Side-chain swaps in a minibinder modelled against a bacterial deaminase-reductase domain protein

The target is a protein from Bacillota that contains a bacterial bifunctional deaminase-reductase C-terminal domain, and the sequence used may cover only one domain. The site is made mostly of helices and loops, with aromatic and aliphatic side chains lying among many acidic ones.

Target sequence: MRNQRKIVLFIAQSLDGYIATKEDSLDWLFKVEGEGDNGYSEFLETIDTILLGKRTYDWIMKHEKGLFPYQNKGCYVFSRSTIGDKDHVTFVNEDIVHFTTSLKNEDGKNIWIVGGGDLLHTFLKEKLVDELILTVAPTIIGDGIPLFKAGHYQLDLSLKGARSFNQFIELHYTVKK

Starting minibinder, 64 residues: DEDEDEDEEEEGLAPQIRNLRRMVRRAAAEGDEEKLRDLYSYFLHYGEFSPEALKIADEIAELL

Predicted structure:
């Protein structure tokens, strides 16, 4: 029997838990010296499917210049208003928990929950995330867009691994279910 | 890998960007299209929050 597919949150953050400044800036992240691509290509080999919110999808389509960044991956876009399919993506207008559970029961590699922030918050709150791979920059920015928004949820984690990429530390956690 | 850009101001402001740009140049020189596509998706993903990342994504798209 194949292992069930995992929903993986792969993302970078400041030491104090932010993914961007209030001005939507990542200057603090790129100032930090890493190593290679900090494991990005290795991570991409572990997934075959990507989940996006509509706002993130729209931003990608506005800027991708005819080259969809995830061409060789299954790609689902959660939207309550969009009808029809486009090349490379399937729009999903159904219950997120039900759709995601059904997707995990199919054969395949892992599934990357990309974002945006509201979709990530929903996945965390509904306990849909199975693993976290967090690349932590050695920076305290004090305020910004939090990775972990306030809410009425708690996730307990088990450490699966940790490694450094020069000044970054990658933390790999599994979520206790 | 001595082909560093002489723009010290930009290099001083973005060490990880410099590292990733070097990887793009190497992948292009080696004809490693798979690596170029990975780096393209990396920069485009961050492009919403980084004009510099978006600029690099555009540069990679021209190589593909």
């Amino acid at each position: 029997m194949r292992n069930q597919r995992k929903i993986v949150l792969f993302i970078a953050q400041s030491l104090d838990g932010y993914i961007a400044t209030k001005e939507d800036s990542l200057d603090w992240l790129f100032k930090v010296e890493g190593e290679g691509d900090n494991g990005y290509s290795e991570f991409l080999e572990t997934i075959d499917t990507i989940l996006l919110g509509k706002r993130t999808y729209d931003w990608i389509m506005k800027h991708e210049k005819g080259l969809f960044p995830y061409q060789n991956k299954g790609c689902y876009v959660f939207s309550r208003s969009t009808i029809g399919d486009k090349d490379h993506v399937t729009f999903v207008n159904e219950d997120i928990v039900h759709f995601t559970t059904s997707l995990k029961n199919e054969d395949g590699k892992n599934i990357w929950i990309v974002g945006g922030g509201d979709l990530l918050h929903t996945f965390l709150k509904e306990k849909l995330v199975d693993e976290l791979i967090l690349t932590v920059a050695p920076t305290i920015i004090g305020d910004g867009i939090p990775l972990f928004k306030a809410g009425h949820y708690q996730l307990d984690l088990s450490l699966k691994g940790a490694r450094s990429f020069n000044q970054f530390i990658e933390l790999h956690y599994t979520v206790k279910k | 890998d001595e082909d560093e850009d002489e723009d010290e101001e930009e290099e001083g402001l973005a060490p990880q960007i410099r590292n990733l740009r070097r990887m793009v140049r190497r992948a292009a020189a080696e004809g490693d299209e798979e690596k170029l596509r990975d780096l393209y998706s990396y920069f485009l993903h961050y492009g919403e929050f980084s004009p510099e990342a978006l600029k690099i994504a555009d540069e990679i798209a021209e190589l593909l």

All structures and changes in binding come from computational prediction, and none is measured experimentally. Each mutant is made from and compared with the template, the best design up to that point. Swaps always refer to the binder.

Mutant 1 is K35T+L44M, both in helix 3. Binder K35 forms a salt bridge with target D37 and a hydrogen bond with target S41, while binder L44 rests against target W59, H63, E64 and P69. Predicted binding is improved, and both swaps enter the template. T35 has no steady contact, and M44 keeps the leucine's partners. Flexible methionine may fit this patch better, although the two swaps cannot be separated.

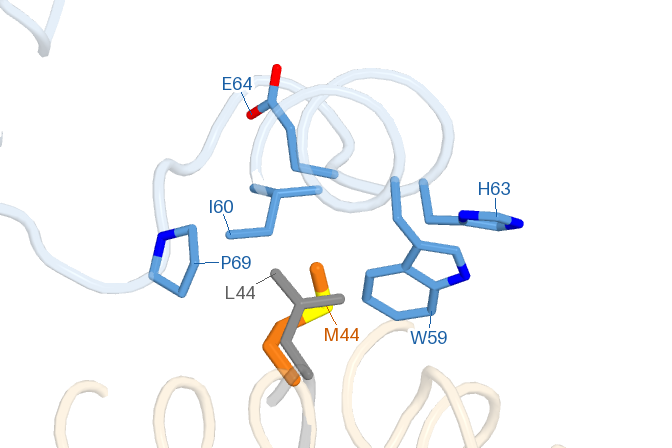
L44M beside target W59, H63, E64 and P69, with the old side chain gray, the new one orange and target residues blue. Each close-up shows one of several predicted models, with close polar atoms joined by dashes; a bond that most other predictions lack is treated as absent in the text.

Mutant 2 is E30R+F49R. Binder E30, in helix 2, has no lasting target contact, while F49, in helix 3, touches target A20, D24, L26 and I145. The mutant ranks higher and becomes the template. R49 gives up target I145 but keeps a backbone hydrogen bond with L26 and adds a salt bridge with D24. Since binder R30 finds no partner, this bridge is the likelier explanation, though both swaps add positive charge facing an acidic target.

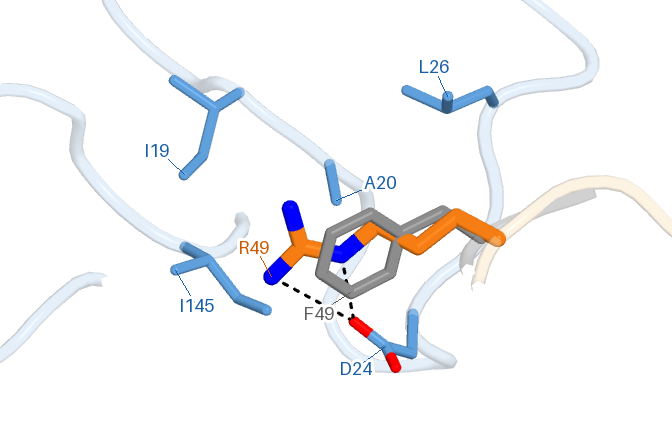
F49R with target A20, D24, L26 and I145.

Mutant 3 is N19P+E48H+L54A+D58G. Binder N19, in helix 2, hydrogen-bonds to the backbone of target G34, and binder E48, in helix 3, lies against target W59 near D24. In helix 4, L54 touches target W59 and H63, and D58 pairs with target K65. Computed binding goes down, so the template stands. P19 meets target E35, H48 and A54 touch only target W59, and G58 loses the salt bridge. Thinner contacts may be responsible, as may placing proline and glycine in helices.

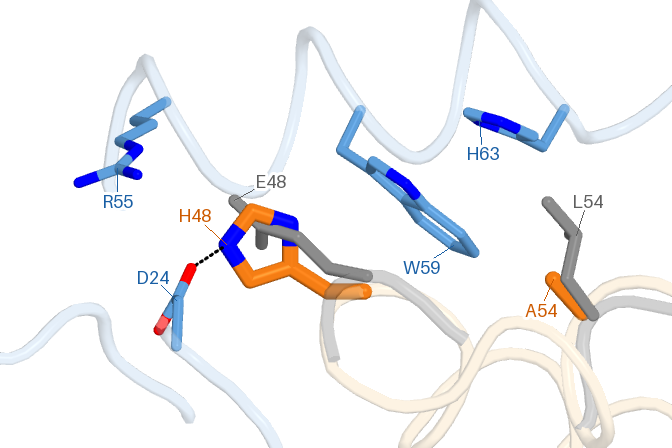
E48H and L54A with target D24, W59 and H63.

Mutant 4 is R22N+Y40I. Binder R22, in helix 2, forms a salt bridge with target E35. Binder Y40, in helix 3, lies along target L67 and P69 and hydrogen-bonds to the L67 backbone. The calculation strongly disfavors the pair, which is dropped. N22 has no steady partner, and I40 retains only target P69. Each swap removes a polar interaction, and either loss could matter.

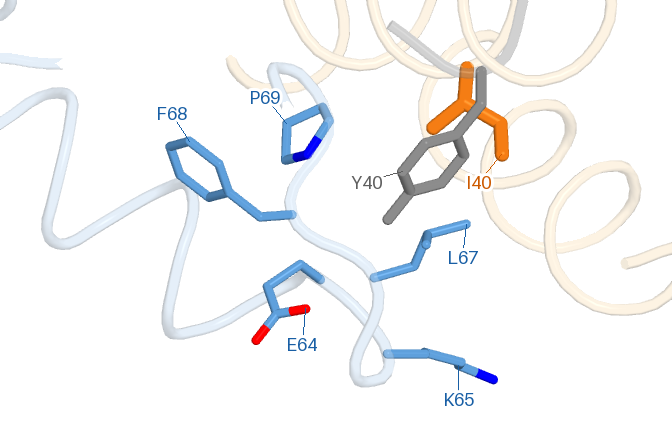
Y40I with target L67, F68 and P69.

Mutant 5 is E9D+M44R+E48R+R49F. Binder E9, in helix 1, makes no steady contact. Binder M44 touches target W59, E64 and P69, binder E48 shares W59, and R49 bridges to target D24. Predicted binding is greatly reduced, and nothing is kept. R44 hydrogen-bonds to the backbone of target I60 but leaves W59, R48 stays on that ring, and F49 loses both the salt bridge and the backbone bond to target L26. Those losses, or charge in a largely nonpolar patch, could explain the drop.

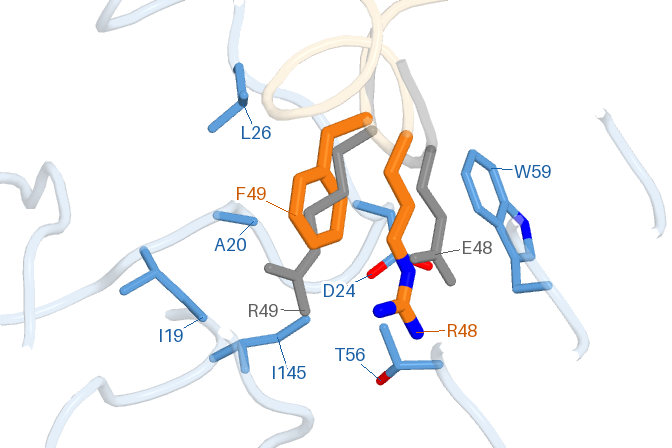
R49F and E48R with target A20, D24, L26 and W59.

Mutant 6 is A29R+D38N. Binder A29, in helix 2, has no steady partner. Binder D38, in helix 3, hydrogen-bonds to target S41 and touches target L44, close to the like-charged E45. Predicted binding is essentially unchanged, and the template stays. R29 remains unengaged, while N38 keeps the leucine contact and loses the hydrogen bond. Relief of repulsion may offset that loss, or neither may count for much.

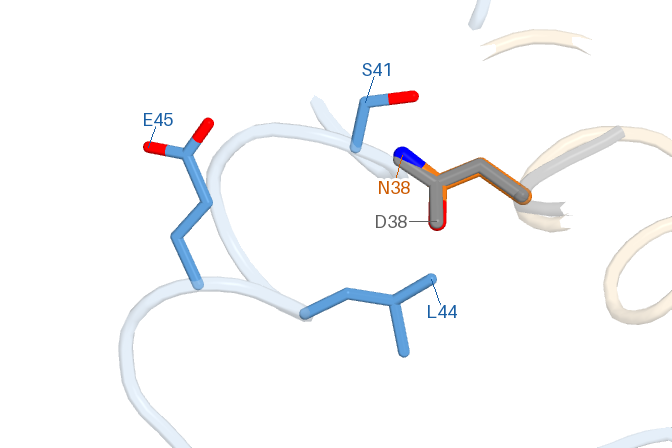
D38N with target S41, L44 and E45.

Mutant 7 is S41K+R49L. Binder S41, in helix 3, hydrogen-bonds to target Y40 and nestles against target P69 and Y70, while R49 pairs with target D24. The mutant ranks far lower and is discarded. K41 reaches target L44 and N72 but no longer hydrogen-bonds to Y40, and L49 touches target D24 and L26 without polar bonds. The lysine's added reach apparently cannot make up for what the two positions lose.

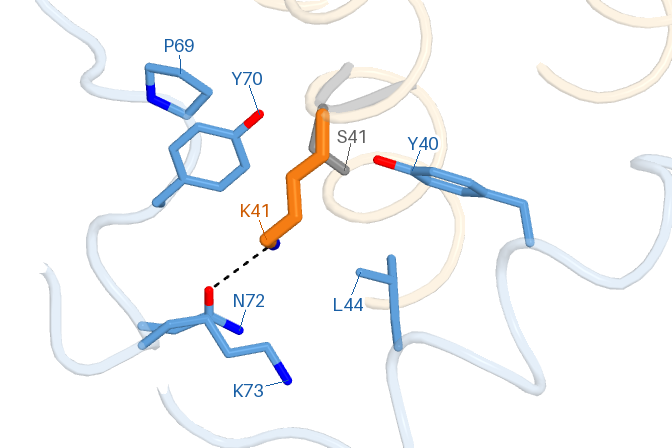
S41K with target Y40, L44, P69, Y70 and N72.

Mutant 8 is R22Q+S41Q+H45N+L54F. In the template, these positions engage, respectively, target E35, the target Y40 patch, target W112, and target W59 and H63. The mutant is expected to be a much weaker binder and is not kept. Q22 loses the salt bridge, Q41 loses its bonds to target Y40, N45 trades target W112 for a hydrogen bond to Y70, and F54 keeps the same neighbors. The losses at binder positions 22 and 41 echo mutants 4 and 7, making them plausible causes.

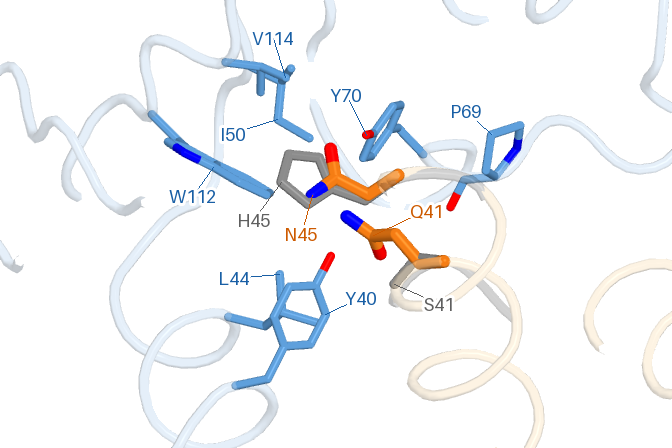
S41Q and H45N with target Y40, P69, Y70 and W112.

Mutant 9 is R49Y+S50W. Binder R49 holds the bridge to target D24, and S50, in the following loop, touches target F30. Computed binding falls steeply, leaving the template in place. Y49 reaches target I145 but cannot form the bridge, while W50 adds target L26 and a hydrogen bond to D27. Elsewhere, binder M44 leaves target W59. Extra aromatic surface seems a poor exchange for the charge pair, and adjacent large rings may shift the helix.

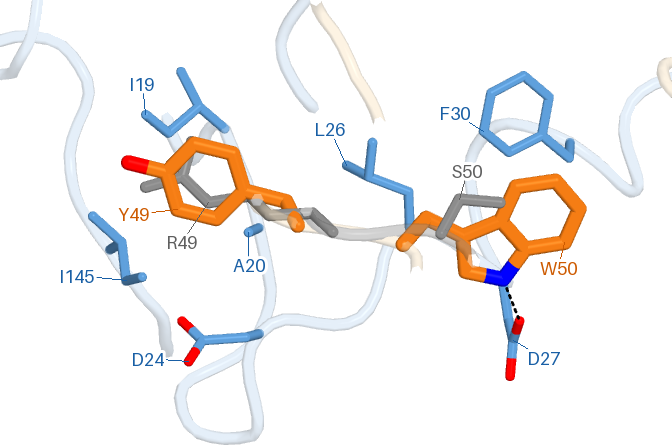
R49Y and S50W with target D24, L26, D27, F30 and I145.

Mutant 10 is A14P+I17L+E34K+Y42W. Binder A14, in a loop, and I17, in helix 2, both touch target F30. In helix 3, E34 sits near the like-charged target E45, and Y42 contacts target F30 and Y40. The calculation favors this mutant, and all four swaps join the template. K34 forms a salt bridge with target E45 and a hydrogen bond with target S41, while the other three keep their partners. Turning repulsion into attraction is the most visible explanation, but a stiffer loop or a larger ring could also contribute.

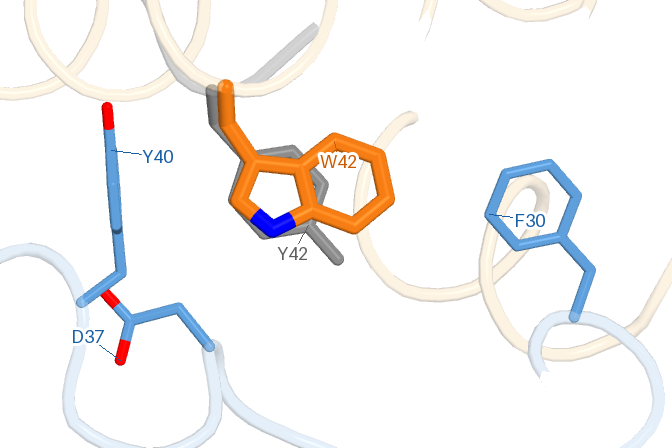
Y42W with target F30, D37 and Y40.

Mutant 11 is D38F+M44H. Binder D38 hydrogen-bonds to target S41, and M44 lies on target W59, E64 and P69. Predicted binding is reduced, and neither swap is retained. F38 covers target S41, L44 and E45 without the bond, while H44 exchanges target E64 for I60 and H63. Because mutant 6 tolerates losing that bond, the bulk of F38 or the polarity of H44 is the likelier cost.

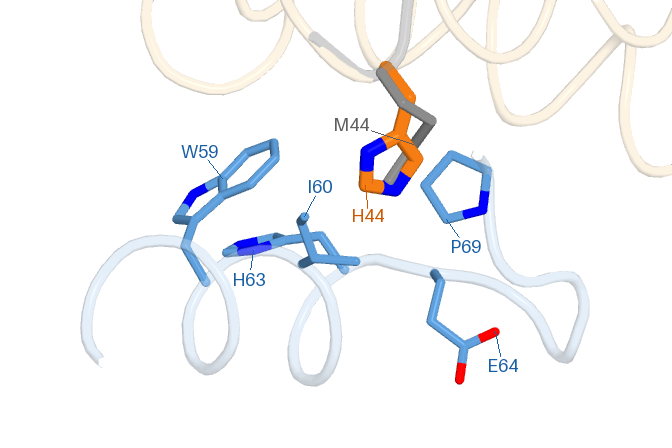
M44H with target W59, I60, H63, E64 and P69.

Mutant 12 is Y40I+S41L. Binder Y40 hydrogen-bonds to the backbone of target L67, and binder S41 to target Y40. The mutant ranks far below the template and is set aside. I40 only grazes target L67, whereas L41 fits against target Y40, L44, P69 and Y70. Both side-chain hydrogen bonds vanish, suggesting that nonpolar contact does not replace this pair of hydroxyls.

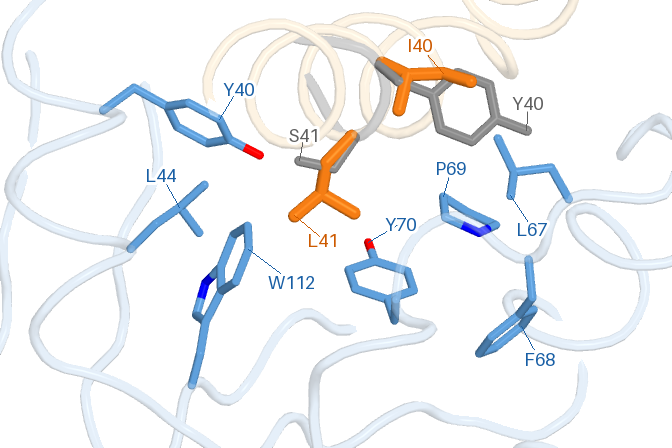
S41L and Y40I with target Y40, L44, L67, P69 and Y70.

Mutant 13 is Q16I+D38F+G47I+L64F. Binder Q16, in helix 2, touches target F30 and F168 and hydrogen-bonds to the target backbone at F30 and V32. Binder D38 bonds to target S41, G47 in helix 3 skims target W59, and the terminal L64 touches target L67. The mutant is strongly disfavored by the calculation and is dropped. It cannot be placed reliably on the target, so contacts offer no explanation. Losing the glutamine amide or crowding the glycine's position are possibilities only.

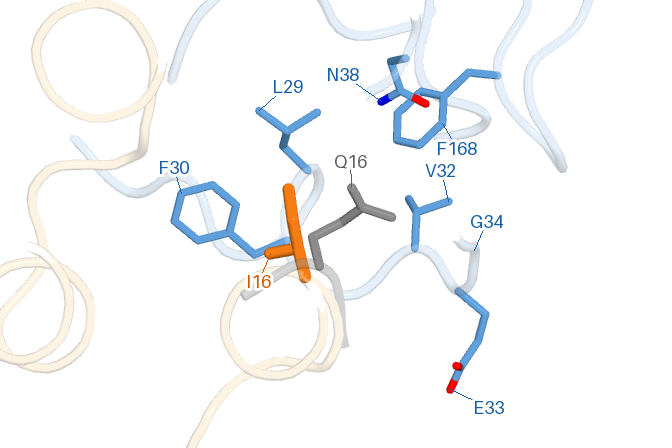
Q16I, laid onto the template's pose, with target F30, V32 and F168.

Mutant 14 is L17Y+R37K+R49M+L64M. Binder L17 touches target F30, R37 in helix 3 brushes target L67 and Q71, R49 pairs with target D24, and L64 meets target L67. Computed binding goes down sharply, and the template stands. Y17 and M64 keep their partners, K37 grazes target N72, and M49 holds only target L26. Loss of the arginine's salt bridge is again a likely contributor.

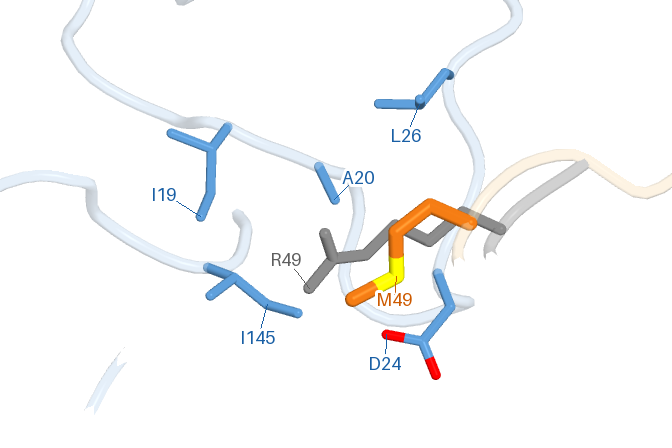
R49M with target A20, D24 and L26.

Mutant 15 is P14K+L20S. Binder P14 rests on target F30, and L20, in helix 2, on target D37. The mutant is expected to be a weaker binder and is not carried forward. K14 spreads over target D27, F30 and K31, while S20 has no lasting contact. The lysine's new contacts may not repay the loss of the leucine or of proline's rigidity.

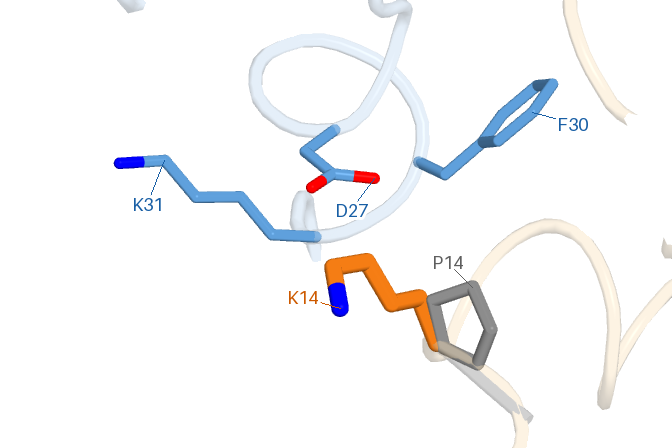
P14K with target D27, F30 and K31.

Mutant 16 is L17S+E48R. Binder L17 lies against target F30, and E48 against target W59. Predicted binding is greatly reduced, and both swaps are discarded. S17 scarcely reaches target F30, R48 stays on target W59, and the neighboring binder R49 slips away from target A20 and L26. Poorer cover of F30 may be the cause, or adjacent arginines may disturb each other.

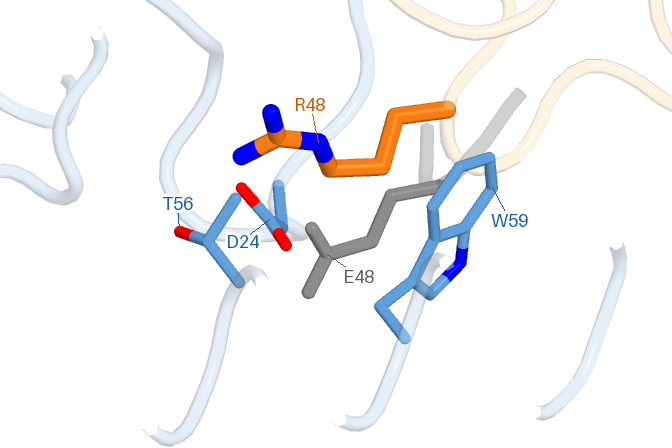
E48R with target D24, T56 and W59.

Mutant 17 is P15V+S50A. Binder P15, in helix 2, touches target K31 and E33, and S50 touches target F30. The mutant ranks about level with the template, which is retained. Both new residues keep those contacts. V15, having the amide hydrogen that proline lacks, adds a backbone bond to target F30, while binder N19 loses its bond to target G36. These changes may cancel.

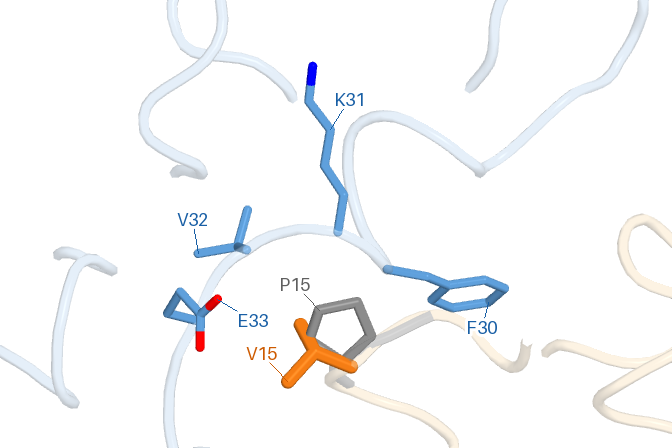
P15V with target F30, K31 and E33.

The best design overall is mutant 10, which carries A14P+I17L+E30R+E34K+K35T+Y42W+L44M+F49R relative to the start. It ranks far higher than the starting design, and its interface is predicted with confidence.

Final sequence: DEDEDEDEEEEGLPPQLRNLRRMVRRAAARGDEKTLRDLYSWFMHYGERSPEALKIADEIAELL

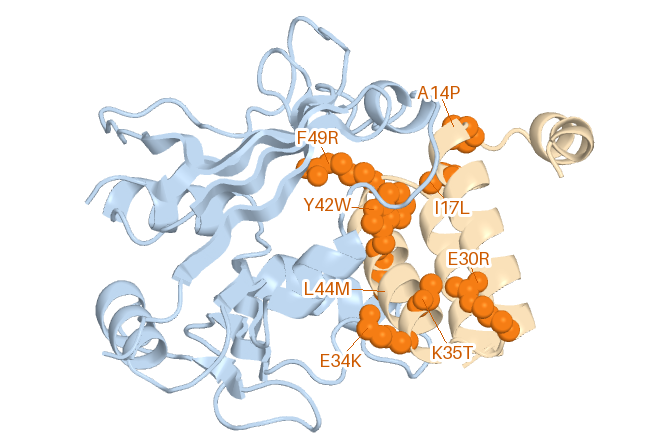
The final complex, with the target pale blue, the binder pale orange and side chains that differ from the start as orange spheres.

The predictions favor an interface carried by binder helix 3, with support from helices 2 and 4. Because every mutant combines swaps, preferences at single positions remain inferences. The most consistent is arginine at binder position 49, opposite target D24, since every mutant that replaces it ranks far lower. Lysine at binder position 34, opposite target E45, follows the same logic. Hydroxyl groups appear to suit binder Y40, which bonds to the backbone of target L67, and the small binder S41, which bonds to target Y40.

The favored design also surrounds target F30 with binder P14, Q16, L17, W42 and Y46, and covers target W59 with the nonpolar M44 and L54 alongside E48. Modest changes at binder positions 15, 29, 38 and 50 seem tolerated. The predictions argue against uncharged residues at binder position 49, longer side chains at 41, isoleucine at 40, arginine or histidine at 44 or 48, bulky rings at 38 or 50, and trimming the leucines at 17, 20 or 54.